The starting design is a 92-residue minibinder that lays its first helix and second strand against a rhodanese-related sulfurtransferase from Weeksellaceae.

Target sequence: MIDWLQNWYESQCDGDWEHYYGIKIETLDNPGWDISVDINNYIVADISWSIYGDFNSKWIGFKIKDSKFNGSCDPTSFKILLEVLKEIIDYQTNNPKEFKKYF

Starting design: GSSSDREVTVRARVRDAERDLRLARLILRFALASFKGGKLKELSIEQRGEYLFIAKIYANEEYAEEAARELEALFREEGVDPGDVSIRIRVQ

Co-folded model of the target and the binder:
């Protein structure tokens, strides 16, 4: 997952995007992880997702609004949160041909 | 909404975090593919008691029925207990 995130960030750097947009990762007091990623080079639907698990164990949530992915999760679920982000980005990057079954 | 618009909603029993997350990811993947003649307006997960309410996918009647069949097939393929999930189509 880290190699994917690194390569994706490099692919967004065009001499302009990285001056206004980016990736923020921080830890939370809950405890947990928070990530914010600008995906403004993609056309994505606004999505609201919240999973209210047991905050003493596994929980994860994310939202896409105004071309920004915001996600948070428990200390052990960050890889899963990155996998969700990757699925969204890869769908948009690769998917004109994969619409065939559902379009 | 118009008389042709339909909302496809999935309701699922709460089990455990790993299974519930796997189910939500299956529905997300399906919804990102977009349905023929439909559009995703909201994908939200809301727990109310023993149930999760997972998706709002808007389509015309024909495509809503197709989406419901495809979701049922996806759940069966992935081993989701049919007693744990229900799919509703309603006029928007």
């Amino acid at each position: 997952m880290i190699d994917w995130l690194q390569n994706w960030y490099e692919s967004q750097c065009d001499g302009d995007w990285e001056h206004y947009y980016g990736i923020k990762i921080e830890t939370l007091d809950n405890p947990g992880w928070d990530i914010s990623v600008d995906i403004n080079n993609y056309i994505v639907a606004d999505i609201s997702w919240s999973i209210y698990g047991d905050f003493n164990s596994k929980w994860i949530g994310f939202k896409i609004k105004d071309s920004k992915f915001n996600g948070s999760c428990d200390p052990t679920s960050f890889k899963i949160l990155l996998e969700v982000l990757k699925e969204i980005i890869d769908y948009q990057t690769n998917n004109p041909k994969e619409f065939k079954k559902y379009f | 909404g118009s008389s042709s618009d339909r909302e496809v909603t999935v309701r699922a029993r709460v089990r455990d975090a790993e299974r519930d997350l796997r189910l939500a990811r299956l529905i997300l993947r399906f919804a990102l593919a977009s349905f023929k003649g439909g559009k995703l307006k909201e994908l939200s997960i809301e727990q109310r008691g023993e149930y999760l309410f997972i998706a709002k996918i808007y389509a015309n009647e024909e495509y809503a029925e197709e989406a419901a069949r495809e979701l049922e097939a996806l759940f069966r393929e992935e081993g989701v207990d049919p007693g744990d999930v229900s799919i509703r189509i309603r006029v928007q």

Along that helix, binder Leu21, Ala24, Arg25 and Leu28 gather around target Trp49, while binder Leu32 reaches target Ile88 and Tyr91. The binder strand pairs with the target's backbone at Ser48.

All structures and outcomes here are computed by a model, not measured. Each variant edits the binder and is compared with the reference, the best design so far.

## Variant 1: position 25

Binder Arg25 rests on target Trp49 and forms salt bridges with target Glu83 and Glu87. What happens on changing Arg25 to Tyr?

Prediction: The edit is expected to hurt, and no reliable binding arrangement emerges. Tyrosine lacks the positive charge that probably suits these glutamates. The reference stays.

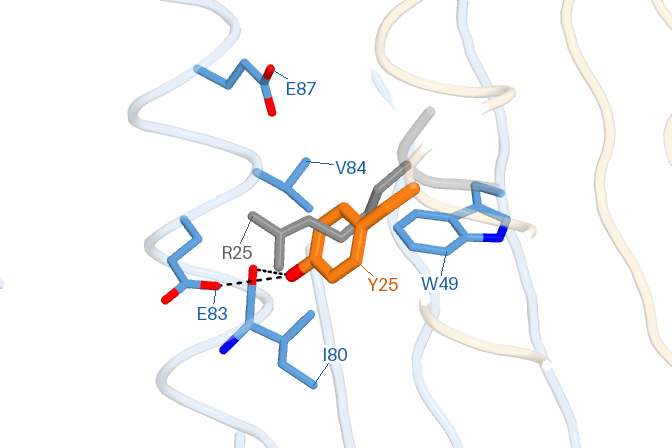
Arg25 to Tyr near target Trp49, Glu83 and Glu87, with the old side chain gray, the new one orange and target residues blue. These views use one predicted model apiece and draw its polar contacts as dashes; the description keeps to bonds found in a majority of the models.

## Variant 2: positions 28, 34 and 42

Binder Leu28 contacts target Trp49 and Phe62, Ser34 meets target Phe103, and Glu42 grazes target Asp46. How do Leu28 to Trp, Ser34 to Phe and Glu42 to Tyr fare together?

Prediction: The modelled interface deteriorates, leaving the binder's placement uncertain. The added rings may crowd the interface, though none can be singled out. All are dropped.

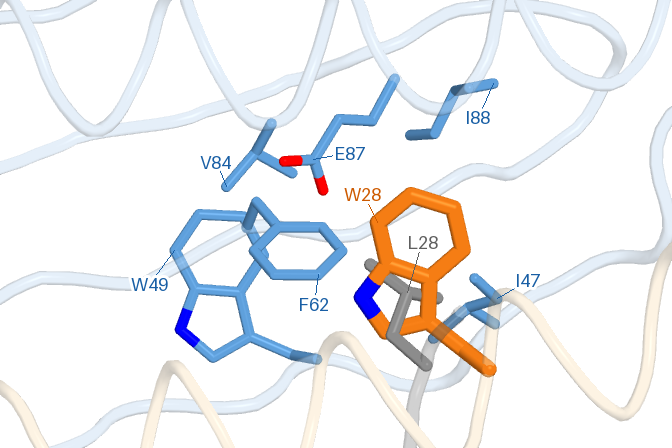
Leu28 to Trp amid target Trp49, Phe62, Val84 and Ile88.

## Variant 3: position 45

Binder Ile45, on the second strand, lies against target Trp49 and Ile51. What does Ile45 to Val do?

Prediction: Predicted binding is much stronger, and this becomes the reference. Val45 keeps the Trp49 contact and forms backbone hydrogen bonds with target Ser48 and Ser50. The backbone of binder Ala24 also bonds to Trp49. Valine retains isoleucine's strand-favoring branched shape, and being shorter, it probably lets the strands draw together.

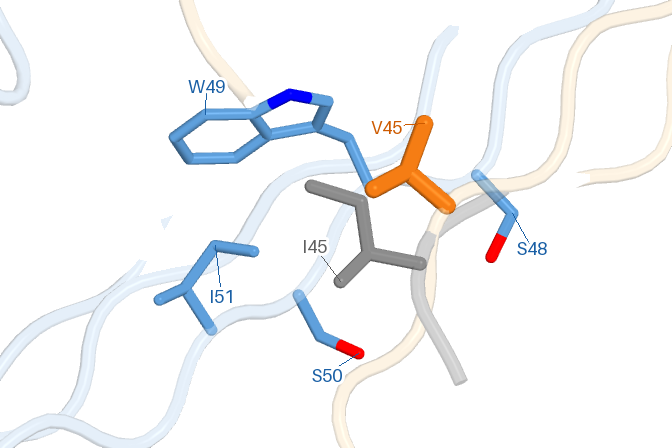
Ile45 to Val beside target Ser48, Trp49, Ser50 and Ile51.

## Variant 4: position 45

Binder Val45 touches target Trp49 and pairs with target Ser48 and Ser50. What follows from Val45 to Met?

Prediction: The edit is predicted to destabilize the complex severely. The binder repositions, Met45 loses the Ser50 pairing, and binder Gln47 loses its hydrogen bond to target Tyr52. A longer side chain seems to obstruct close strand pairing, so valine stays.

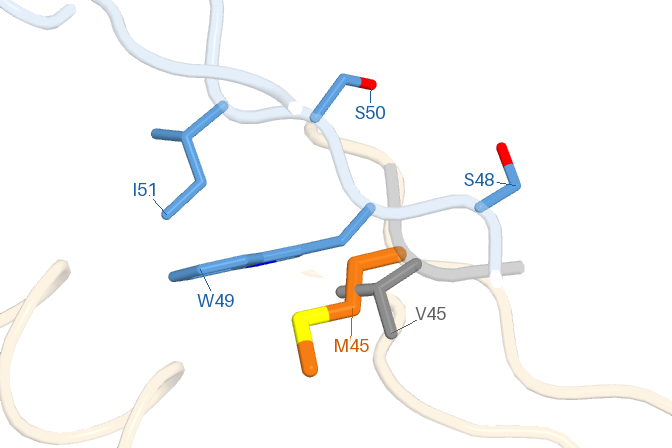
Val45 to Met beside target Ser48, Trp49, Ser50 and Ile51.

## Variant 5: positions 29, 32 and 41

Binder Arg29 forms a salt bridge with target Glu87, Leu32 contacts target Ile88 and Tyr91, and Lys41 skims target Ala45 and Asp46. What of Arg29 to Trp, Leu32 to Tyr and Lys41 to Tyr?

Prediction: The set is predicted to be very damaging and is discarded. The model finds no dependable placement. Lost positive charge and added bulk are both plausible causes.

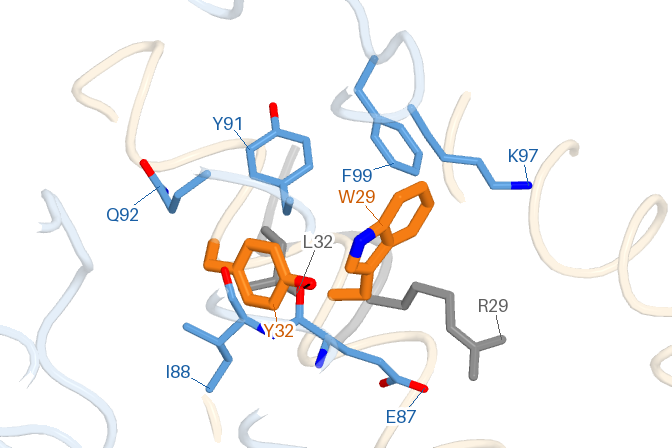
Arg29 to Trp and Leu32 to Tyr near target Glu87, Ile88 and Tyr91.

## Variant 6: positions 36, 45 and 47

Binder Lys36 meets target Phe99, Val45 pairs with the target strand, and Gln47 hydrogen-bonds to the backbone of target Tyr52. How does the complex respond to Lys36 to Glu, Val45 to His and Gln47 to Met?

Prediction: Predicted binding is much weaker, so the reference stands. The binder moves, His45 touches target Ser50 without backbone pairing, Met47 has no lasting contact, and Glu36 only brushes target Lys100. Disrupted strand pairing is a likely contributor.

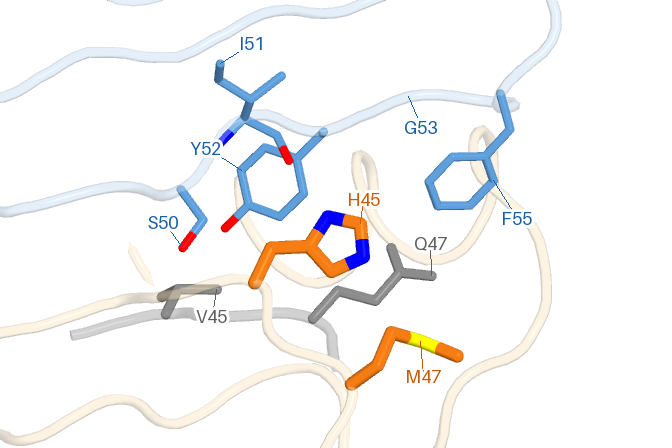
Val45 to His and Gln47 to Met near target Ser50, Ile51 and Tyr52, with the old binder laid onto the new pose.

## Variant 7: positions 20, 36 and 37

Binder Asp20 and Gly37 have no persistent target partner, while Lys36 touches target Phe99. What comes of Asp20 to Arg, Lys36 to Ala and Gly37 to Leu?

Prediction: The modelled interface improves, and all three edits enter the reference. Ala36 nestles against target Tyr91 and Phe99, Arg20 lightly touches target Ile51 to Gly53, and Leu37 makes no stable contact. Alanine may fit the aromatic patch better, and arginine may suit the acidic target, but their contributions cannot be separated.

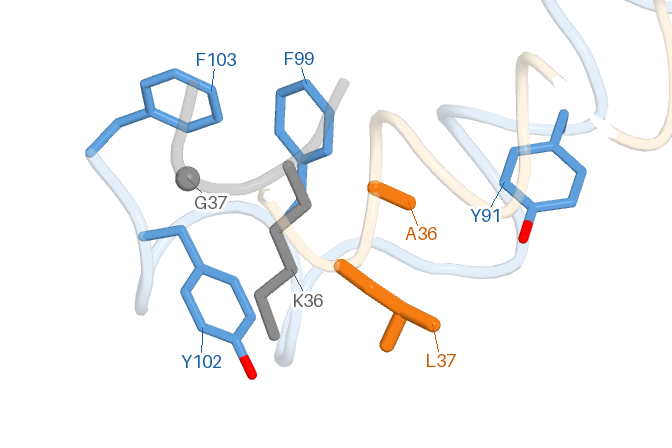
Lys36 to Ala and Gly37 to Leu near target Tyr91, Phe99 and Tyr102.

## Variant 8: position 28

Binder Leu28 sits against target Phe62. What is the effect of Leu28 to Phe?

Prediction: The edit is expected to hurt badly, and leucine stays. Phe28 keeps Phe62 and adds target Val84, Glu87 and Ile88, so more contact need not mean a better fit. The site may be too tight for a ring, consistent with the variant containing Trp28.

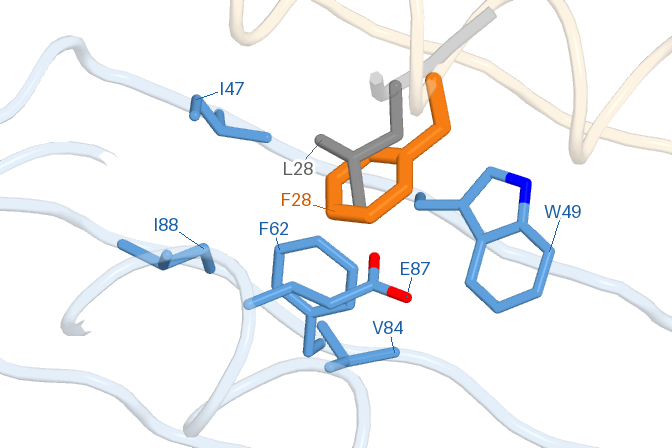
Leu28 to Phe amid target Phe62, Val84, Glu87 and Ile88.

## Variant 9: positions 35, 47 and 48

Binder Phe35 contacts target Ile43, Val44, Ala45 and Phe99. Binder Gln47 lies along target Ile51 and bonds to Tyr52, which binder Arg48 grazes. How do Phe35 to Tyr, Gln47 to Tyr and Arg48 to Ala fare?

Prediction: Predicted binding is weaker, and none is kept. Tyr35 hydrogen-bonds to target Val44 but leaves Phe99. Tyr47 trades the Tyr52 bond for backbone pairing with target Ser50, and Ala48 is out of contact. Binder Arg25 also loses its bridge to target Glu87. The new bonds apparently do not repay the losses.

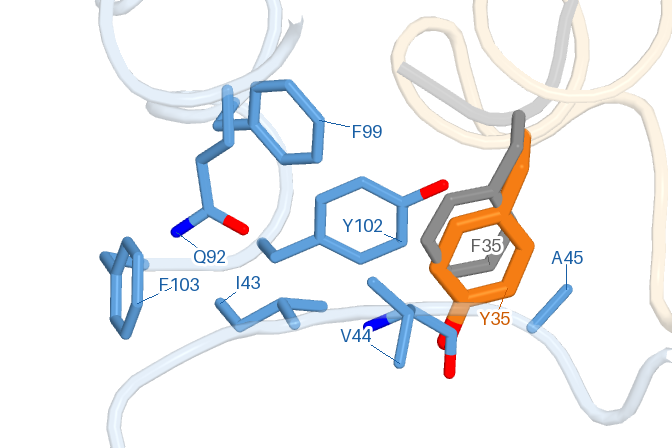
Phe35 to Tyr near target Ile43, Val44, Ala45 and Phe99.

## Variant 10: positions 44, 53 and 59

Binder Ser44 brushes target Ser48, while Phe53 and Ala59, on the third strand, make no regular target contact. What happens with Ser44 to Glu, Phe53 to Leu and Ala59 to Ile?

Prediction: The set is predicted to be advantageous and becomes the reference. Glu44 still brushes Ser48, Leu53 grazes target Ile51, and Ile59 stays clear. Binder Arg20 gains a hydrogen bond to the backbone of target Tyr52. The edited residues' own contacts do not explain the gain.

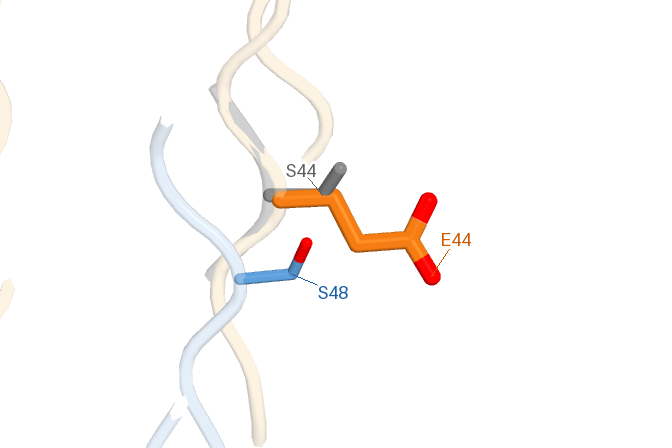
Ser44 to Glu beside target Ser48.

## Variant 11: positions 17, 40 and 42

Binder Ala17 rests on target Gly53, Leu40 skims target Ala45, and Glu42 lies against the like-charged target Asp46. What do Ala17 to Thr, Leu40 to His and Glu42 to Lys bring?

Prediction: They are predicted to destabilize the complex and are dropped. Lys42 still meets Asp46, and His40 loses contact. Thr17 hydrogen-bonds to target Asp54, while binder Arg20 loses its salt bridge there. Binder Phe35 leaves target Ile43 and Val44. These losses may outweigh any relief of charge repulsion.

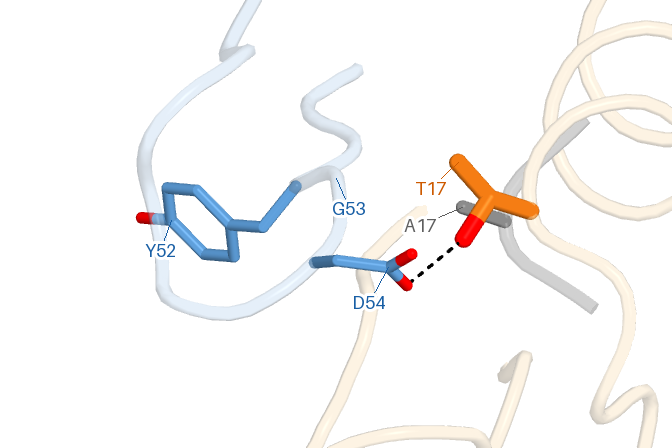
Ala17 to Thr near target Tyr52, Gly53 and Asp54.

## Variant 12: positions 20, 25 and 44

Binder Arg20 engages target Tyr52 and Asp54, Arg25 engages target Trp49, Glu83 and Glu87, and Glu44 grazes target Ser48. What follows from Arg20 to Lys, Arg25 to Ala and Glu44 to Arg?

Prediction: The modelled interface deteriorates sharply, with no trustworthy arrangement, and the reference holds. Losing Arg25 is a likely cause, since replacing it alone was also unfavorable, but the other edits may contribute.

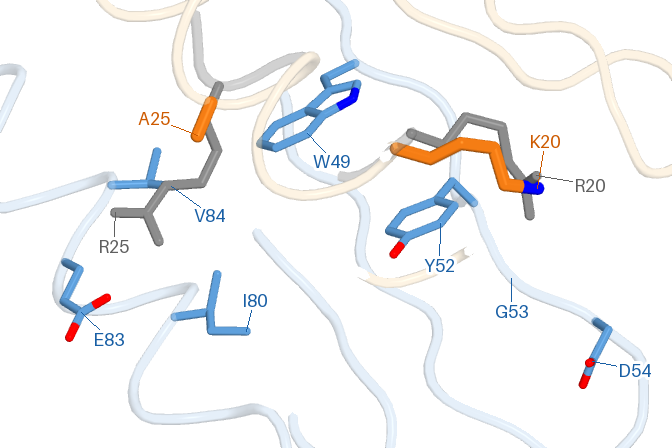
Arg20 to Lys and Arg25 to Ala near target Trp49, Tyr52, Asp54 and Glu83.

## Variant 13: positions 32, 35 and 42

Binder Leu32 contacts target Ile88 and Tyr91, Phe35 spans target Ile43 to Ala45, Phe99 and Tyr102, and Glu42 adjoins target Asp46. What about Leu32 to Ala, Phe35 to Met and Glu42 to Ile?

Prediction: The combination is expected to hurt and is set aside. Ala32 no longer reaches Ile88. Met35 gains target Ile47 but loses Ile43, Phe99 and Tyr102, and Ile42 only skims Ala45 and Asp46. Reduced hydrophobic coverage is a plausible reason.

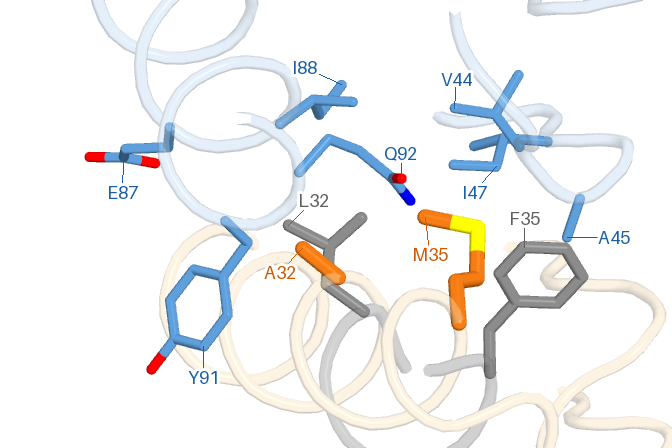
Leu32 to Ala and Phe35 to Met near target Val44, Ala45, Ile88 and Tyr91.

## Variant 14: position 48

Binder Arg48 now has no consistent target partner. What does Arg48 to Gln do?

Prediction: The edit is predicted to be tolerated, with little change, and the reference stays. Gln48 is also out of contact, which probably explains the indifference.

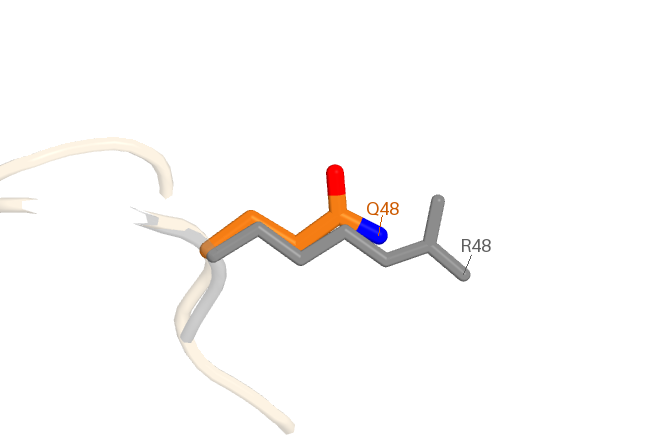
Arg48 to Gln, with no target residue close enough to be drawn.

## Variant 15: positions 3, 24 and 42

Binder Ser3 is off the interface, Ala24 touches target Trp49 and Ile51, and Glu42 adjoins target Asp46. How do Ser3 to Pro, Ala24 to Gly and Glu42 to Arg fare?

Prediction: Predicted binding is about the same, and the edits are not adopted. Pro3 makes no contact, and Arg42 meets Asp46. Gly24 loses the packing but keeps its backbone hydrogen bond to Trp49. Binder Arg20 loses its bridge to target Asp54. These changes may be minor or may offset one another.

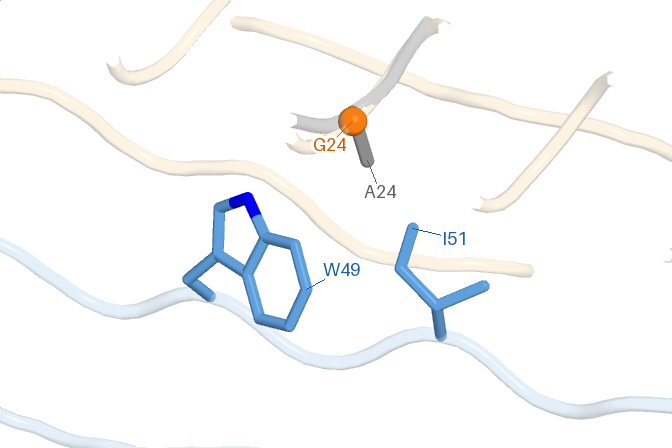
Ala24 to Gly beside target Trp49 and Ile51.

## Variant 16: position 21

Binder Leu21 nests among target Trp49, Ile51 and Ile80. What results from Leu21 to Asn?

Prediction: The edit is predicted to be damaging, so leucine stays. Asn21 only grazes target Ile51 and Tyr52, and binder Arg25 loses its bridge to target Glu83. A polar amide is probably a poor match for this hydrophobic patch.

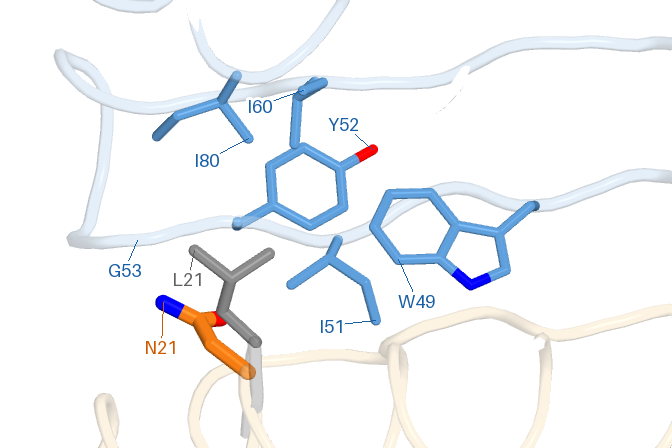
Leu21 to Asn near target Trp49, Ile51 and Ile80.

## The resulting design

The best design is variant 10, whose predicted binding is much stronger than the start's and whose interface is modelled with confidence. It carries Ile45 to Val, Asp20 to Arg, Lys36 to Ala, Gly37 to Leu, Ser44 to Glu, Phe53 to Leu and Ala59 to Ile.

Final design: GSSSDREVTVRARVRDAERRLRLARLILRFALASFALGKLKELEVEQRGEYLLIAKIYINEEYAEEAARELEALFREEGVDPGDVSIRIRVQ

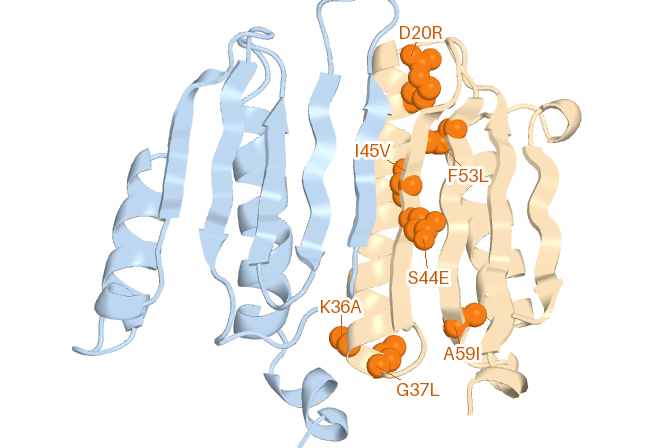
The whole final complex, with the target pale blue, the binder pale orange and side chains that differ from the start as orange spheres.

## What this target wants

The predictions favor close backbone pairing with target Asp46, Ser48 and Ser50 through binder positions 43 and 45, with a compact valine at 45. On the binder helix, they favor Leu21 against target Trp49, Ile51 and Ile80, Leu28 against target Phe62, and Arg25 facing target Glu83 and Glu87.

Support for binder Arg20, Arg29, Leu32, Phe35, Ala36 and Gln47 comes only from combined edits. It suggests positive charge toward target Asp54 and Glu87, nonpolar side chains around target Ile88, Tyr91 and Phe99, and a hydrogen bond to the backbone of target Tyr52.

In the binder, the predictions argue against larger side chains at 45, aromatic rings at 28, a polar residue at 21 and losing the charge at 25. Position 48 appears permissive, and no variant that removed the negative charge at 42 brought a predicted gain.